A proline in a strand near the target's N terminus lay amid the binding site, touched by two loops of the starting nanobody. Beside the strand was a helix rich in acidic residues. The target was a type II toxin-antitoxin system ParE-like toxin domain-containing protein from Candidatus Bipolaricaulota bacterium. All structures and binding outcomes here were computed by a structure prediction model, and none was measured.

Target sequence: MPYTPQVVRNFHNVKKKLPPTLMEEIDRQVDEICEDPRIGTQKTGELNRVWVHKFSFVGHQYLLAYSFNEDTMTLTLLALGGHESFYRDLKKYLKS

Starting nanobody, 112 residues: EVQLVESGGGLVQAGGSLRLSCVASGITISNSITAWYRQPPGNERDWVATIGRSSTSYADSVKGRFTVSRDNAKNTLYLQMNSLEPEDTATYYCWDWRAIIWGQGTLVTVSS

Here is the predicted structure of the unmutated complex.
Amino acid sequence: MPYTPQVVRNFHNVKKKLPPTLMEEIDRQVDEICEDPRIGTQKTGELNRVWVHKFSFVGHQYLLAYSFNEDTMTLTLLALGGHESFYRDLKKYLKS
Amino acid sequence: EVQLVESGGGLVQAGGSLRLSCVASGITISNSITAWYRQPPGNERDWVATIGRSSTSYADSVKGRFTVSRDNAKNTLYLQMNSLEPEDTATYYCWDWRAIIWGQGTLVTVSS
């Protein structure tokens, strides 16, 4: 059962700076997690209720952070990035 | 520029049917997750239905009465609404997450 994706401003700002082929791959990956959000890994601690989906593109690893609500069938895209900055930016966003 | 334009609304008696259309431009919706929402007068916008690549989902209030579909050749999303009730009165919007701005919507009024 597909969830409807929504985006936060941080996610939108990061995505719009990416090469077009990577943006297309991200669109495909968003479709996958919206069809089954539980294919990601649920995080704990400070990132409780956040899920992370990892994928590879052209030899690089990327991470998608999201949350989802089964009552509203909504999946919220929170963060996107390579491993190095991803958790830092996600934690900064969640504290703001 | 990305646009989603809704049409097909109107006045209909309870028990009747309507088919709403959403024509997309600036994006291709055949390979994306797209959705219908509605906003009853004086209320918040509520989720109605979502169509993905291979599956659909519906709000409990519309299951069995509404069917979402799309026509890839026309880049168009549809909502078939059957057995309409006065509680279905709302402005209906389509949504794709790559479109940042909501459109004007199409008004459906169901009279008793």

Numbering ran sequentially along each chain, without an antibody scheme. In the binder's CDR3, W97 lay against target P5, V7, F11, K15, D27, V30 and L77, while W95, R98 and I100 made neighbouring contacts. CDR1 reached target P5 and the acidic helix through I33. CDR2 spanned the target's N terminus and the helix's E32 and E35, and framework Y37 and W47 met target T4, Q6 and M73. Each trial mutated the parent, meaning the best design so far, and was compared with it.

Trial 1 was S30A+N31G+S54K. Binder S30 had no stable contact, N31 grazed target D31, and S54 grazed target E35. The variant ranked about level with the parent and was not kept. K54 lay against E35 and made a backbone hydrogen bond with it, but formed no salt bridge, which may be why the added charge brought nothing.

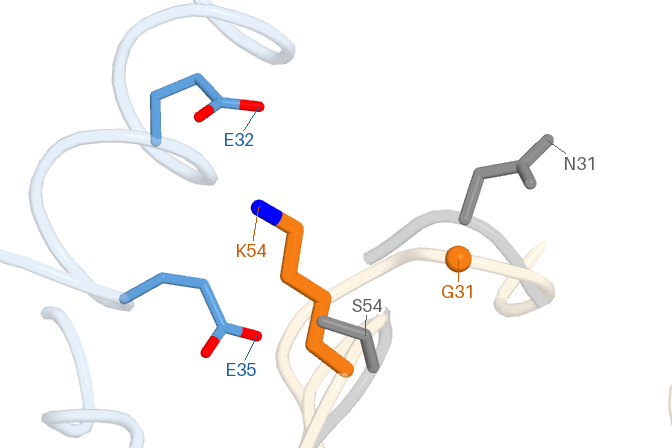
Binder S54K and N31G with target E32 and E35, showing old side chains in gray, new ones in orange and target residues in blue. Throughout, dashed lines are the polar contacts of just the one model drawn; a bond that most other predictions lack is treated as absent in the text.

Trial 2 made G52L in CDR2, where the glycine only brushed target P2 and E35. By the model, this design was more likely to bind, and it became the parent. L52 packed against target P2, D31 and E35, probably filling space that glycine had left open. Nearby, binder R53 exchanged its backbone hydrogen bond to E35 for a salt bridge, although binder W95 lost its hydrogen bond to the target's P5 backbone.

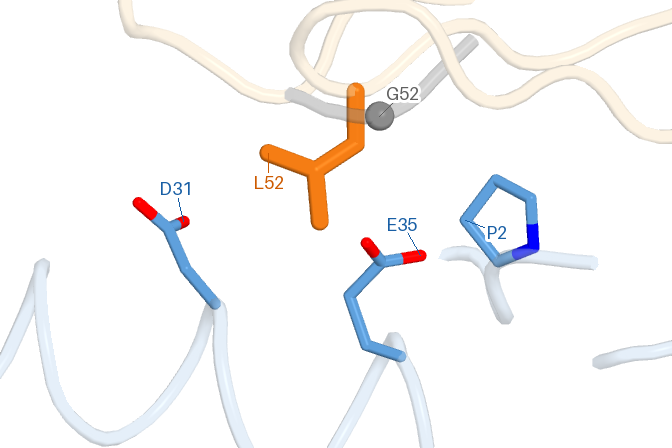
Binder G52L with target P2, D31 and E35.

Trial 3, L52I, replaced the leucine resting on target P2, D31 and E35 with its isomer. It ranked far lower, and the model could not place the binder with confidence. Isoleucine branches at the beta carbon, so it may have crowded the loop close to the backbone, where leucine is slim.

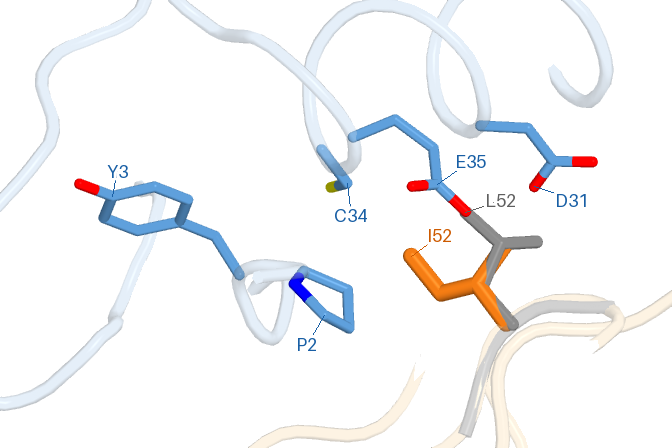
Binder L52I with target P2, Y3, D31, C34 and E35.

Trial 4 tried L52V at the same contact with target P2, D31 and E35. The variant was expected to be a much weaker binder, and L52 stayed. No reliable pose emerged. Valine is smaller than leucine but shares isoleucine's early branch, which suggested that shape mattered more here than hydrophobicity alone.

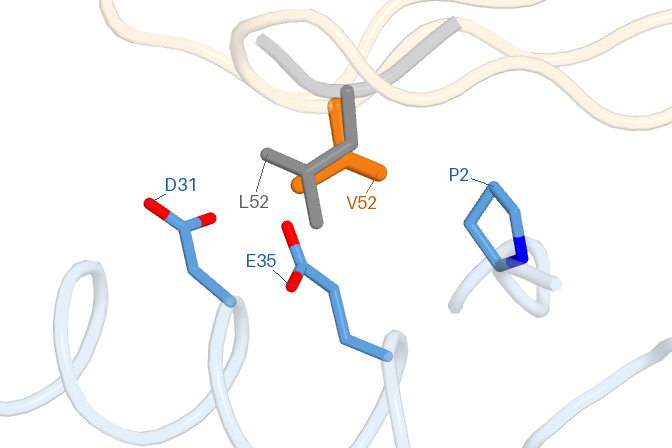
Binder L52V with target P2, D31 and E35.

Trial 5 combined T28S+N31G+S54K. In the parent, T28 and S54 made no lasting contact, and N31 skimmed target D31. The combination ranked far lower. The new residues added no contacts, while binder R53 lost its salt bridge to target E35 and binder R98 gained a backbone hydrogen bond to target K15. These shifts did not clearly explain so large a drop, especially as N31G and S54K had been tolerated in trial 1, on a different parent.

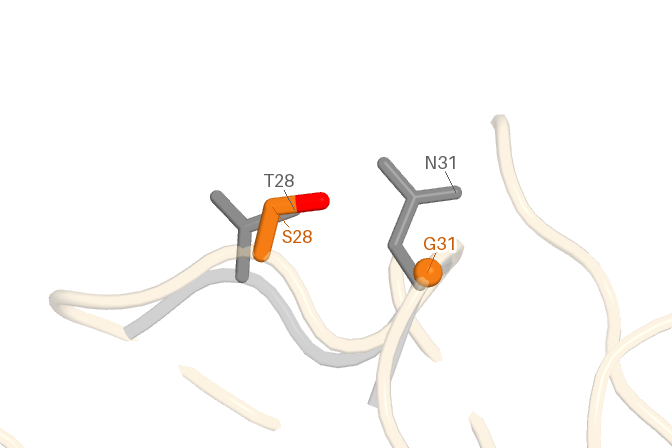
Binder N31G and T28S, with no target residue close enough to draw.

Trial 6 was R53K+W97G+R98F. Binder R53 formed salt bridges with target D31, E32 and E35, and R98 with target D27 and D31, while W97 covered target P5, V7, V30 and L77. The model judged the variant far less likely to bind and gave it no trustworthy pose. Stripping the indole from a hydrophobic patch and removing a positive charge beside the acidic helix were both plausible causes, but the trial could not separate the three mutations.

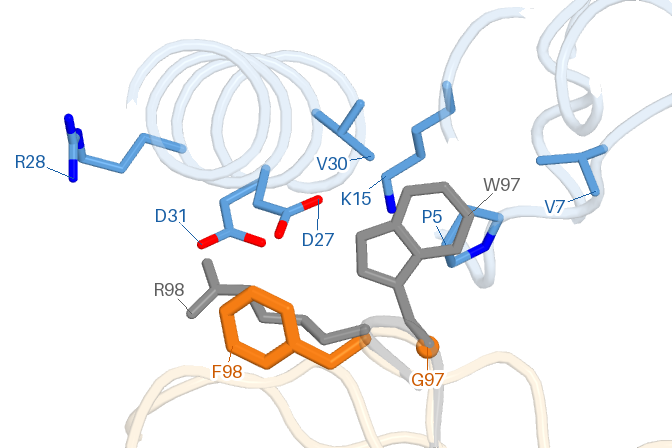
Binder W97G and R98F laid onto the parent's pose, with target P5, V7, K15, D27, R28, V30 and D31.

Trial 7 made I29L at a CDR1 position with no persistent target contact. The ranking was essentially unchanged, and the parent was retained. L29 did not engage the target either, so the swap of isomers probably left the interface undisturbed.

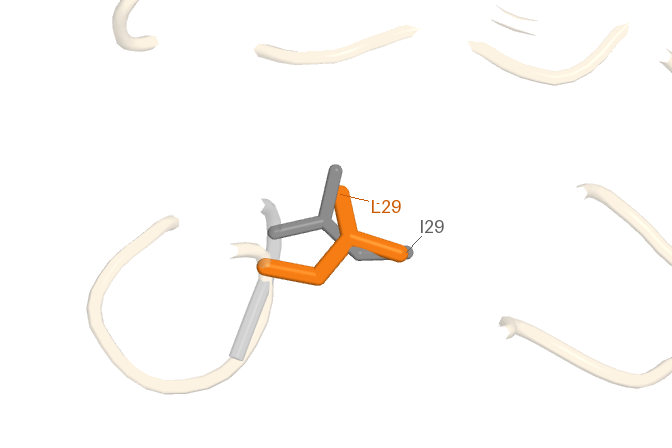
Binder I29L, with no target residue near enough to show.

Trial 8, R53H, changed the arginine paired with target D31, E32 and E35. The design was expected to be a weaker binder. H53 made only glancing contact with E35 and none of the salt bridges. Histidine is shorter and mostly uncharged at neutral pH, which likely made it a poorer partner for the clustered carboxylates.

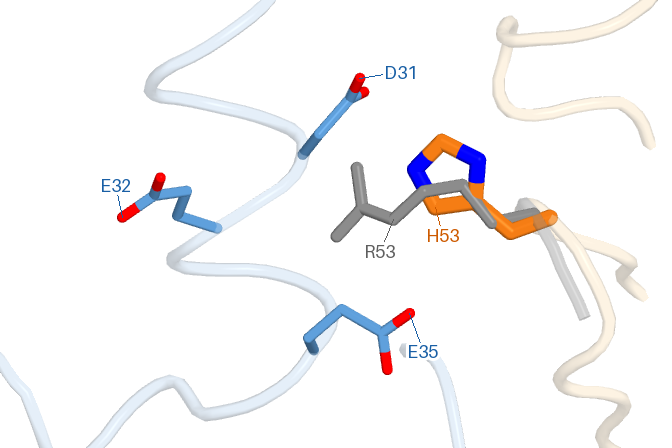
Binder R53H with target D31, E32 and E35.

Trial 9 introduced S55D, where the serine lay against target P2 and hydrogen-bonded to target E35. It ranked far lower, with no dependable placement of the binder. A serine hydroxyl can donate a hydrogen bond to glutamate, whereas a charged aspartate cannot and would probably repel it.

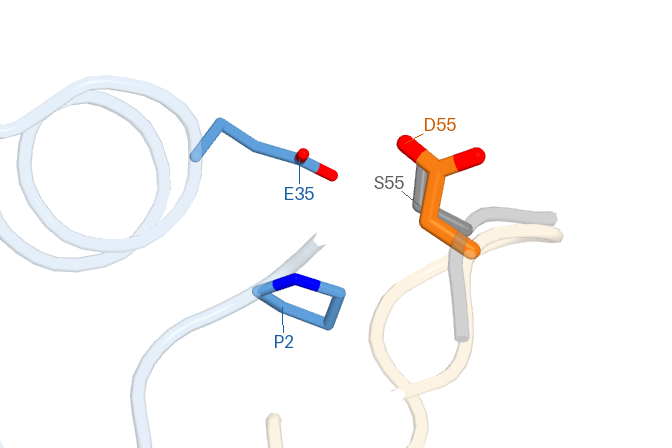
Binder S55D with target P2 and E35.

Trial 10 was S57V. This serine touched target M1 and P2 and hydrogen-bonded to the P2 backbone. By the model, the variant was much less likely to bind, and its pose was uncertain. Valine has no hydroxyl for that bond, and its branch may have crowded the target's N terminus.

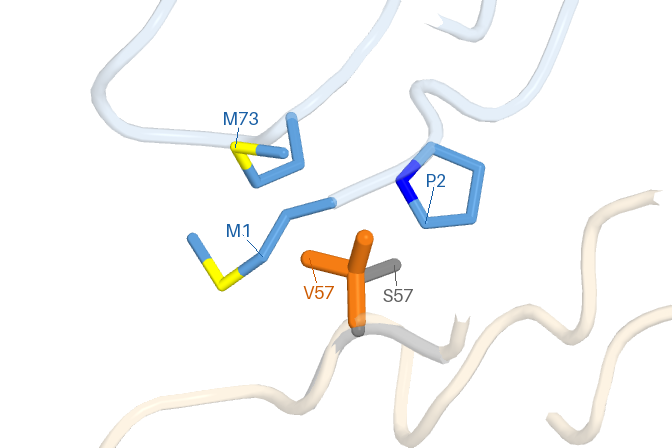
Binder S57V laid onto the parent's pose, with target M1, P2 and M73.

Trial 11 made R98H in CDR3, where the arginine lay along target D27 and formed salt bridges with D27 and D31. The variant ranked far lower. H98 still touched D27 and made a hydrogen bond to D31, and binder I33 gained contact with D31, but both salt bridges were gone. A neutral polar contact was apparently a poor substitute for charge pairing here.

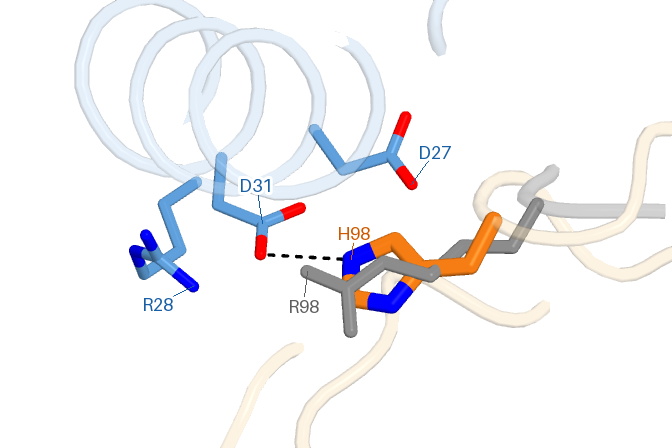
Binder R98H with target D27, R28 and D31.

Trial 12, N31Y, enlarged the binder residue that just reached target D31. The design was expected to be a weaker binder. The tyrosine engaged D31 no more than asparagine had, and binder R53 lost its salt bridge to target E35. The ring may have disturbed the neighbouring CDR2, though the contacts left the cause open.

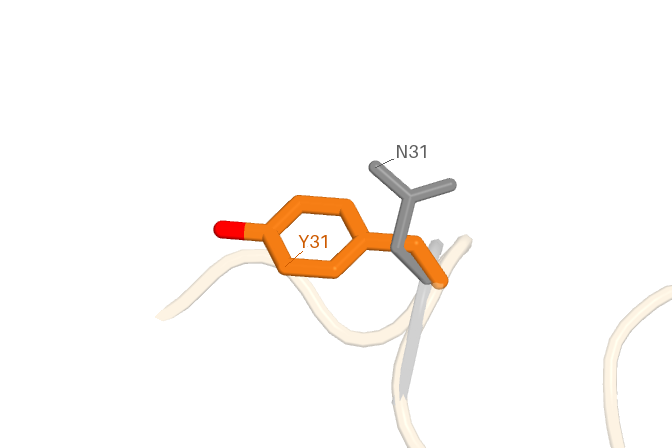
Binder N31Y, with no target residue close enough to draw.

Trial 13 combined T56F+W97V+I100M. Binder T56 lightly touched target M1 and P2, I100 lightly touched target V7 and H12, and W97 sat on target P5, V7, V30 and L77. The variant ranked far lower, and the model found no convincing complex. Valine could hardly cover the surface that tryptophan did, making W97V a likely contributor, but the other mutations could not be cleared.

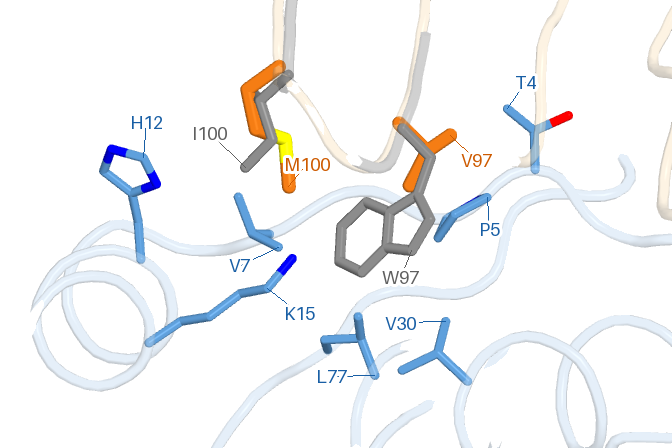
Binder W97V and I100M laid onto the parent's pose, with target T4, P5, V7, H12, K15, V30 and L77.

Trial 14 was N31H+I33V+I100L. Binder N31 grazed target D31, I33 packed against target P5 and C34, and I100 brushed target V7 and H12. By the model, the variant was about as likely to bind as the parent, and it was not carried forward. H31 remained marginal, V33 kept P5 but lost C34, and L100 settled against target V7, H12 and K15. Binder R98 gained a backbone hydrogen bond to K15, while W95 lost packing on target T4 and P5. Gains and losses may have cancelled.

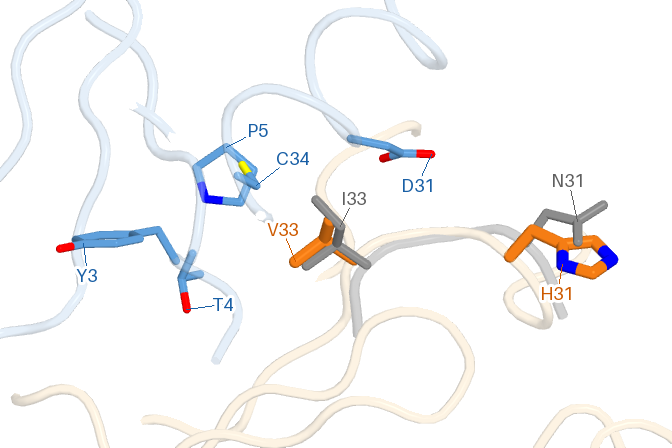
Binder I33V and N31H with target Y3, T4, P5, D31 and C34.

Trial 15 made S55W, replacing the serine that touched target P2 and hydrogen-bonded to E35. The variant was expected to be a far weaker binder and could not be positioned reliably. Like aspartate, tryptophan removed the small hydroxyl donor, and it was probably too bulky for this spot as well.

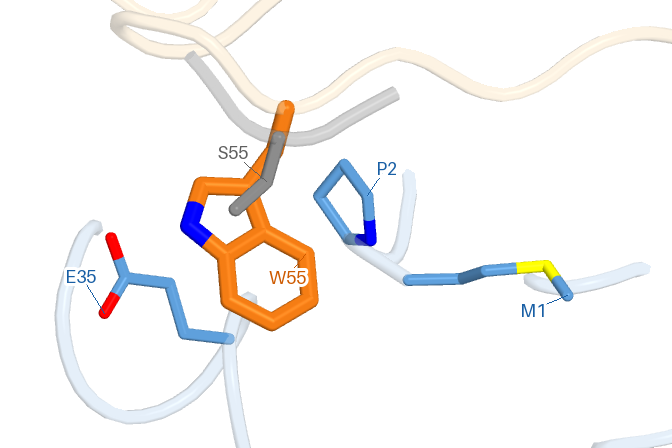
Binder S55W with target M1, P2 and E35.

Trial 16, L52Y, put an aromatic ring where leucine met target P2, D31 and E35. It ranked far lower, with no credible pose to inspect. Tyrosine is not beta-branched, but its long, rigid side chain may have exceeded the available room.

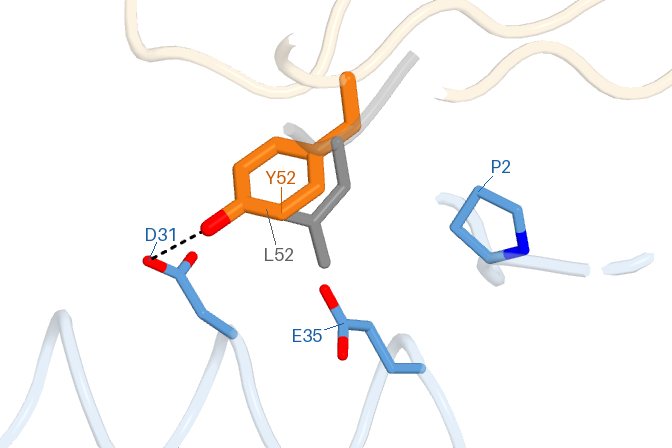
Binder L52Y with target P2, D31 and E35.

Trial 17 combined T28S+S30A+L52S. Binder T28 and S30 had no stable contacts, and L52 rested on target P2, D31 and E35. The design ranked higher and became the parent. S52 kept the P2 contact and hydrogen-bonded to E35. Binder I33 regained target D31, and W95 recovered its bond to the target's P5 backbone and its packing on Q6. Meanwhile, binder R53 lost its salt bridges to target E32 and E35, so those were evidently dispensable in this setting, and binder S55 no longer packed against P2. A small hydrogen-bond donor may have served E35 better than leucine while letting neighbouring contacts re-form. Of the three new residues only S52 touched the target, but its effect was not isolated.

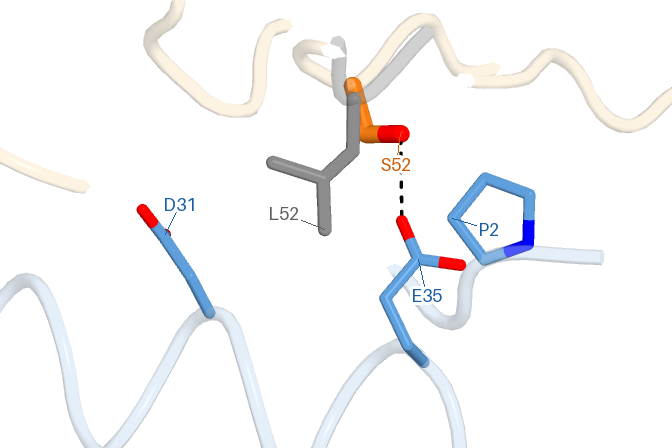
Binder L52S with target P2, D31 and E35.

Trial 18 applied I33M+S52A+S55T to the new parent. Binder I33 lay on target P5, D31 and C34, S52 touched target P2, and both serines hydrogen-bonded to target E35. The model rated the variant much less likely to bind and left its pose unresolved. Alanine removed one hydroxyl, threonine added a branch beside the other, and methionine changed the shape offered to P5. Any of these could have contributed.

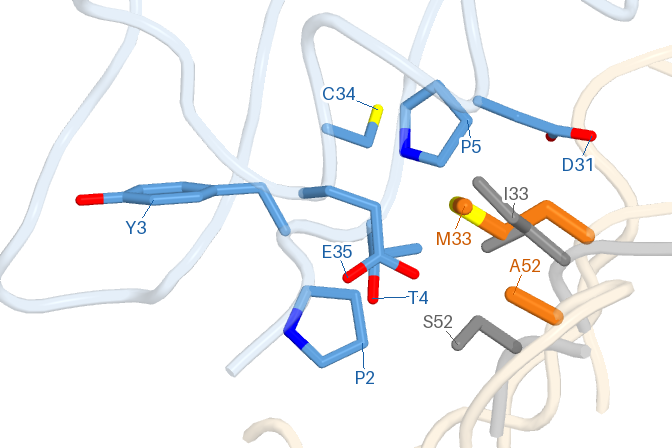
Binder I33M and S52A with target P2, Y3, T4, P5, D31, C34 and E35.

Trial 19 was W97M, at the tryptophan spanning target P5, V7, F11, K15, D27, V30 and L77. It ranked far lower and yielded no reliable complex. This single mutation isolated a position previously changed only in combinations. Methionine is hydrophobic but narrow and flexible, so the patch probably needed the broad, rigid indole, consistent with the results for the variants carrying glycine and valine.

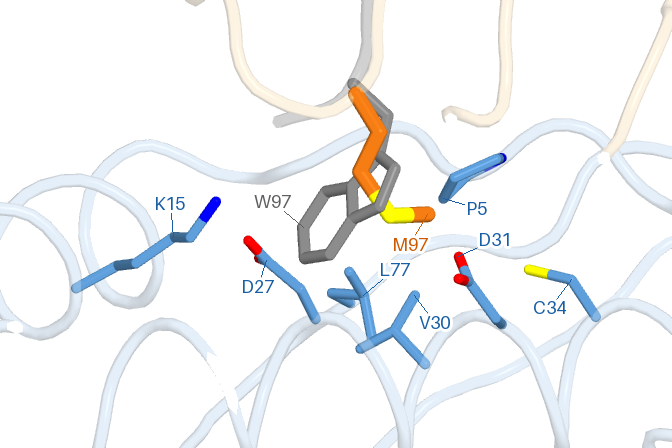
Binder W97M laid onto the parent's pose, with target P5, K15, D27, V30, D31, C34 and L77.

The best design overall came from trial 17 and differed from the start by T28S+S30A+G52S. It ranked far higher than the starting nanobody, and its interface was predicted with moderate confidence.

Final sequence: EVQLVESGGGLVQAGGSLRLSCVASGISIANSITAWYRQPPGNERDWVATISRSSTSYADSVKGRFTVSRDNAKNTLYLQMNSLEPEDTATYYCWDWRAIIWGQGTLVTVSS

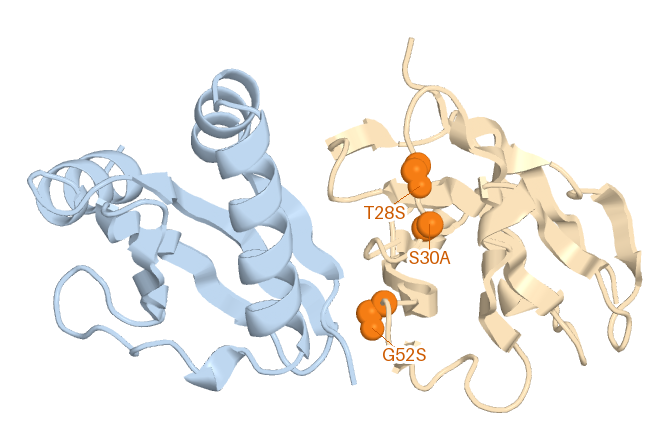
The whole final complex, with the target in pale blue, the binder in pale orange and the side chains that differ from the start as orange spheres.

Taken together, the predictions favored a binder with tryptophan at 97, covering the hydrophobic patch around target P5, V7, V30 and L77, and arginine at 98, pairing with target D27 and D31. In CDR2 they favored small hydroxyl side chains, with S52 and S55 bonding to target E35 and S57 to the target's P2 backbone. Leucine was a workable alternative at 52. Arginine was preferred to histidine at binder position 53, although its salt bridges to target E32 and E35 were absent from the best design. Binder I33, Y37, W47, T50 and W95 completed the interface along the target's T4 to Q6 stretch, but none was tested alone.

The predictions argued against beta-branched residues or tyrosine at binder position 52, an acid or a large ring at 55, valine at 57, smaller side chains at 97 and histidine at 98. Binder positions 28 to 31 and 54 offered little direct contact, yet mutations there were not always harmless. The surface the model preferred set a broad aromatic on the hydrophobic patch, positive charge along the acidic helix, and compact hydrogen-bond donors where that helix met the target's N terminus.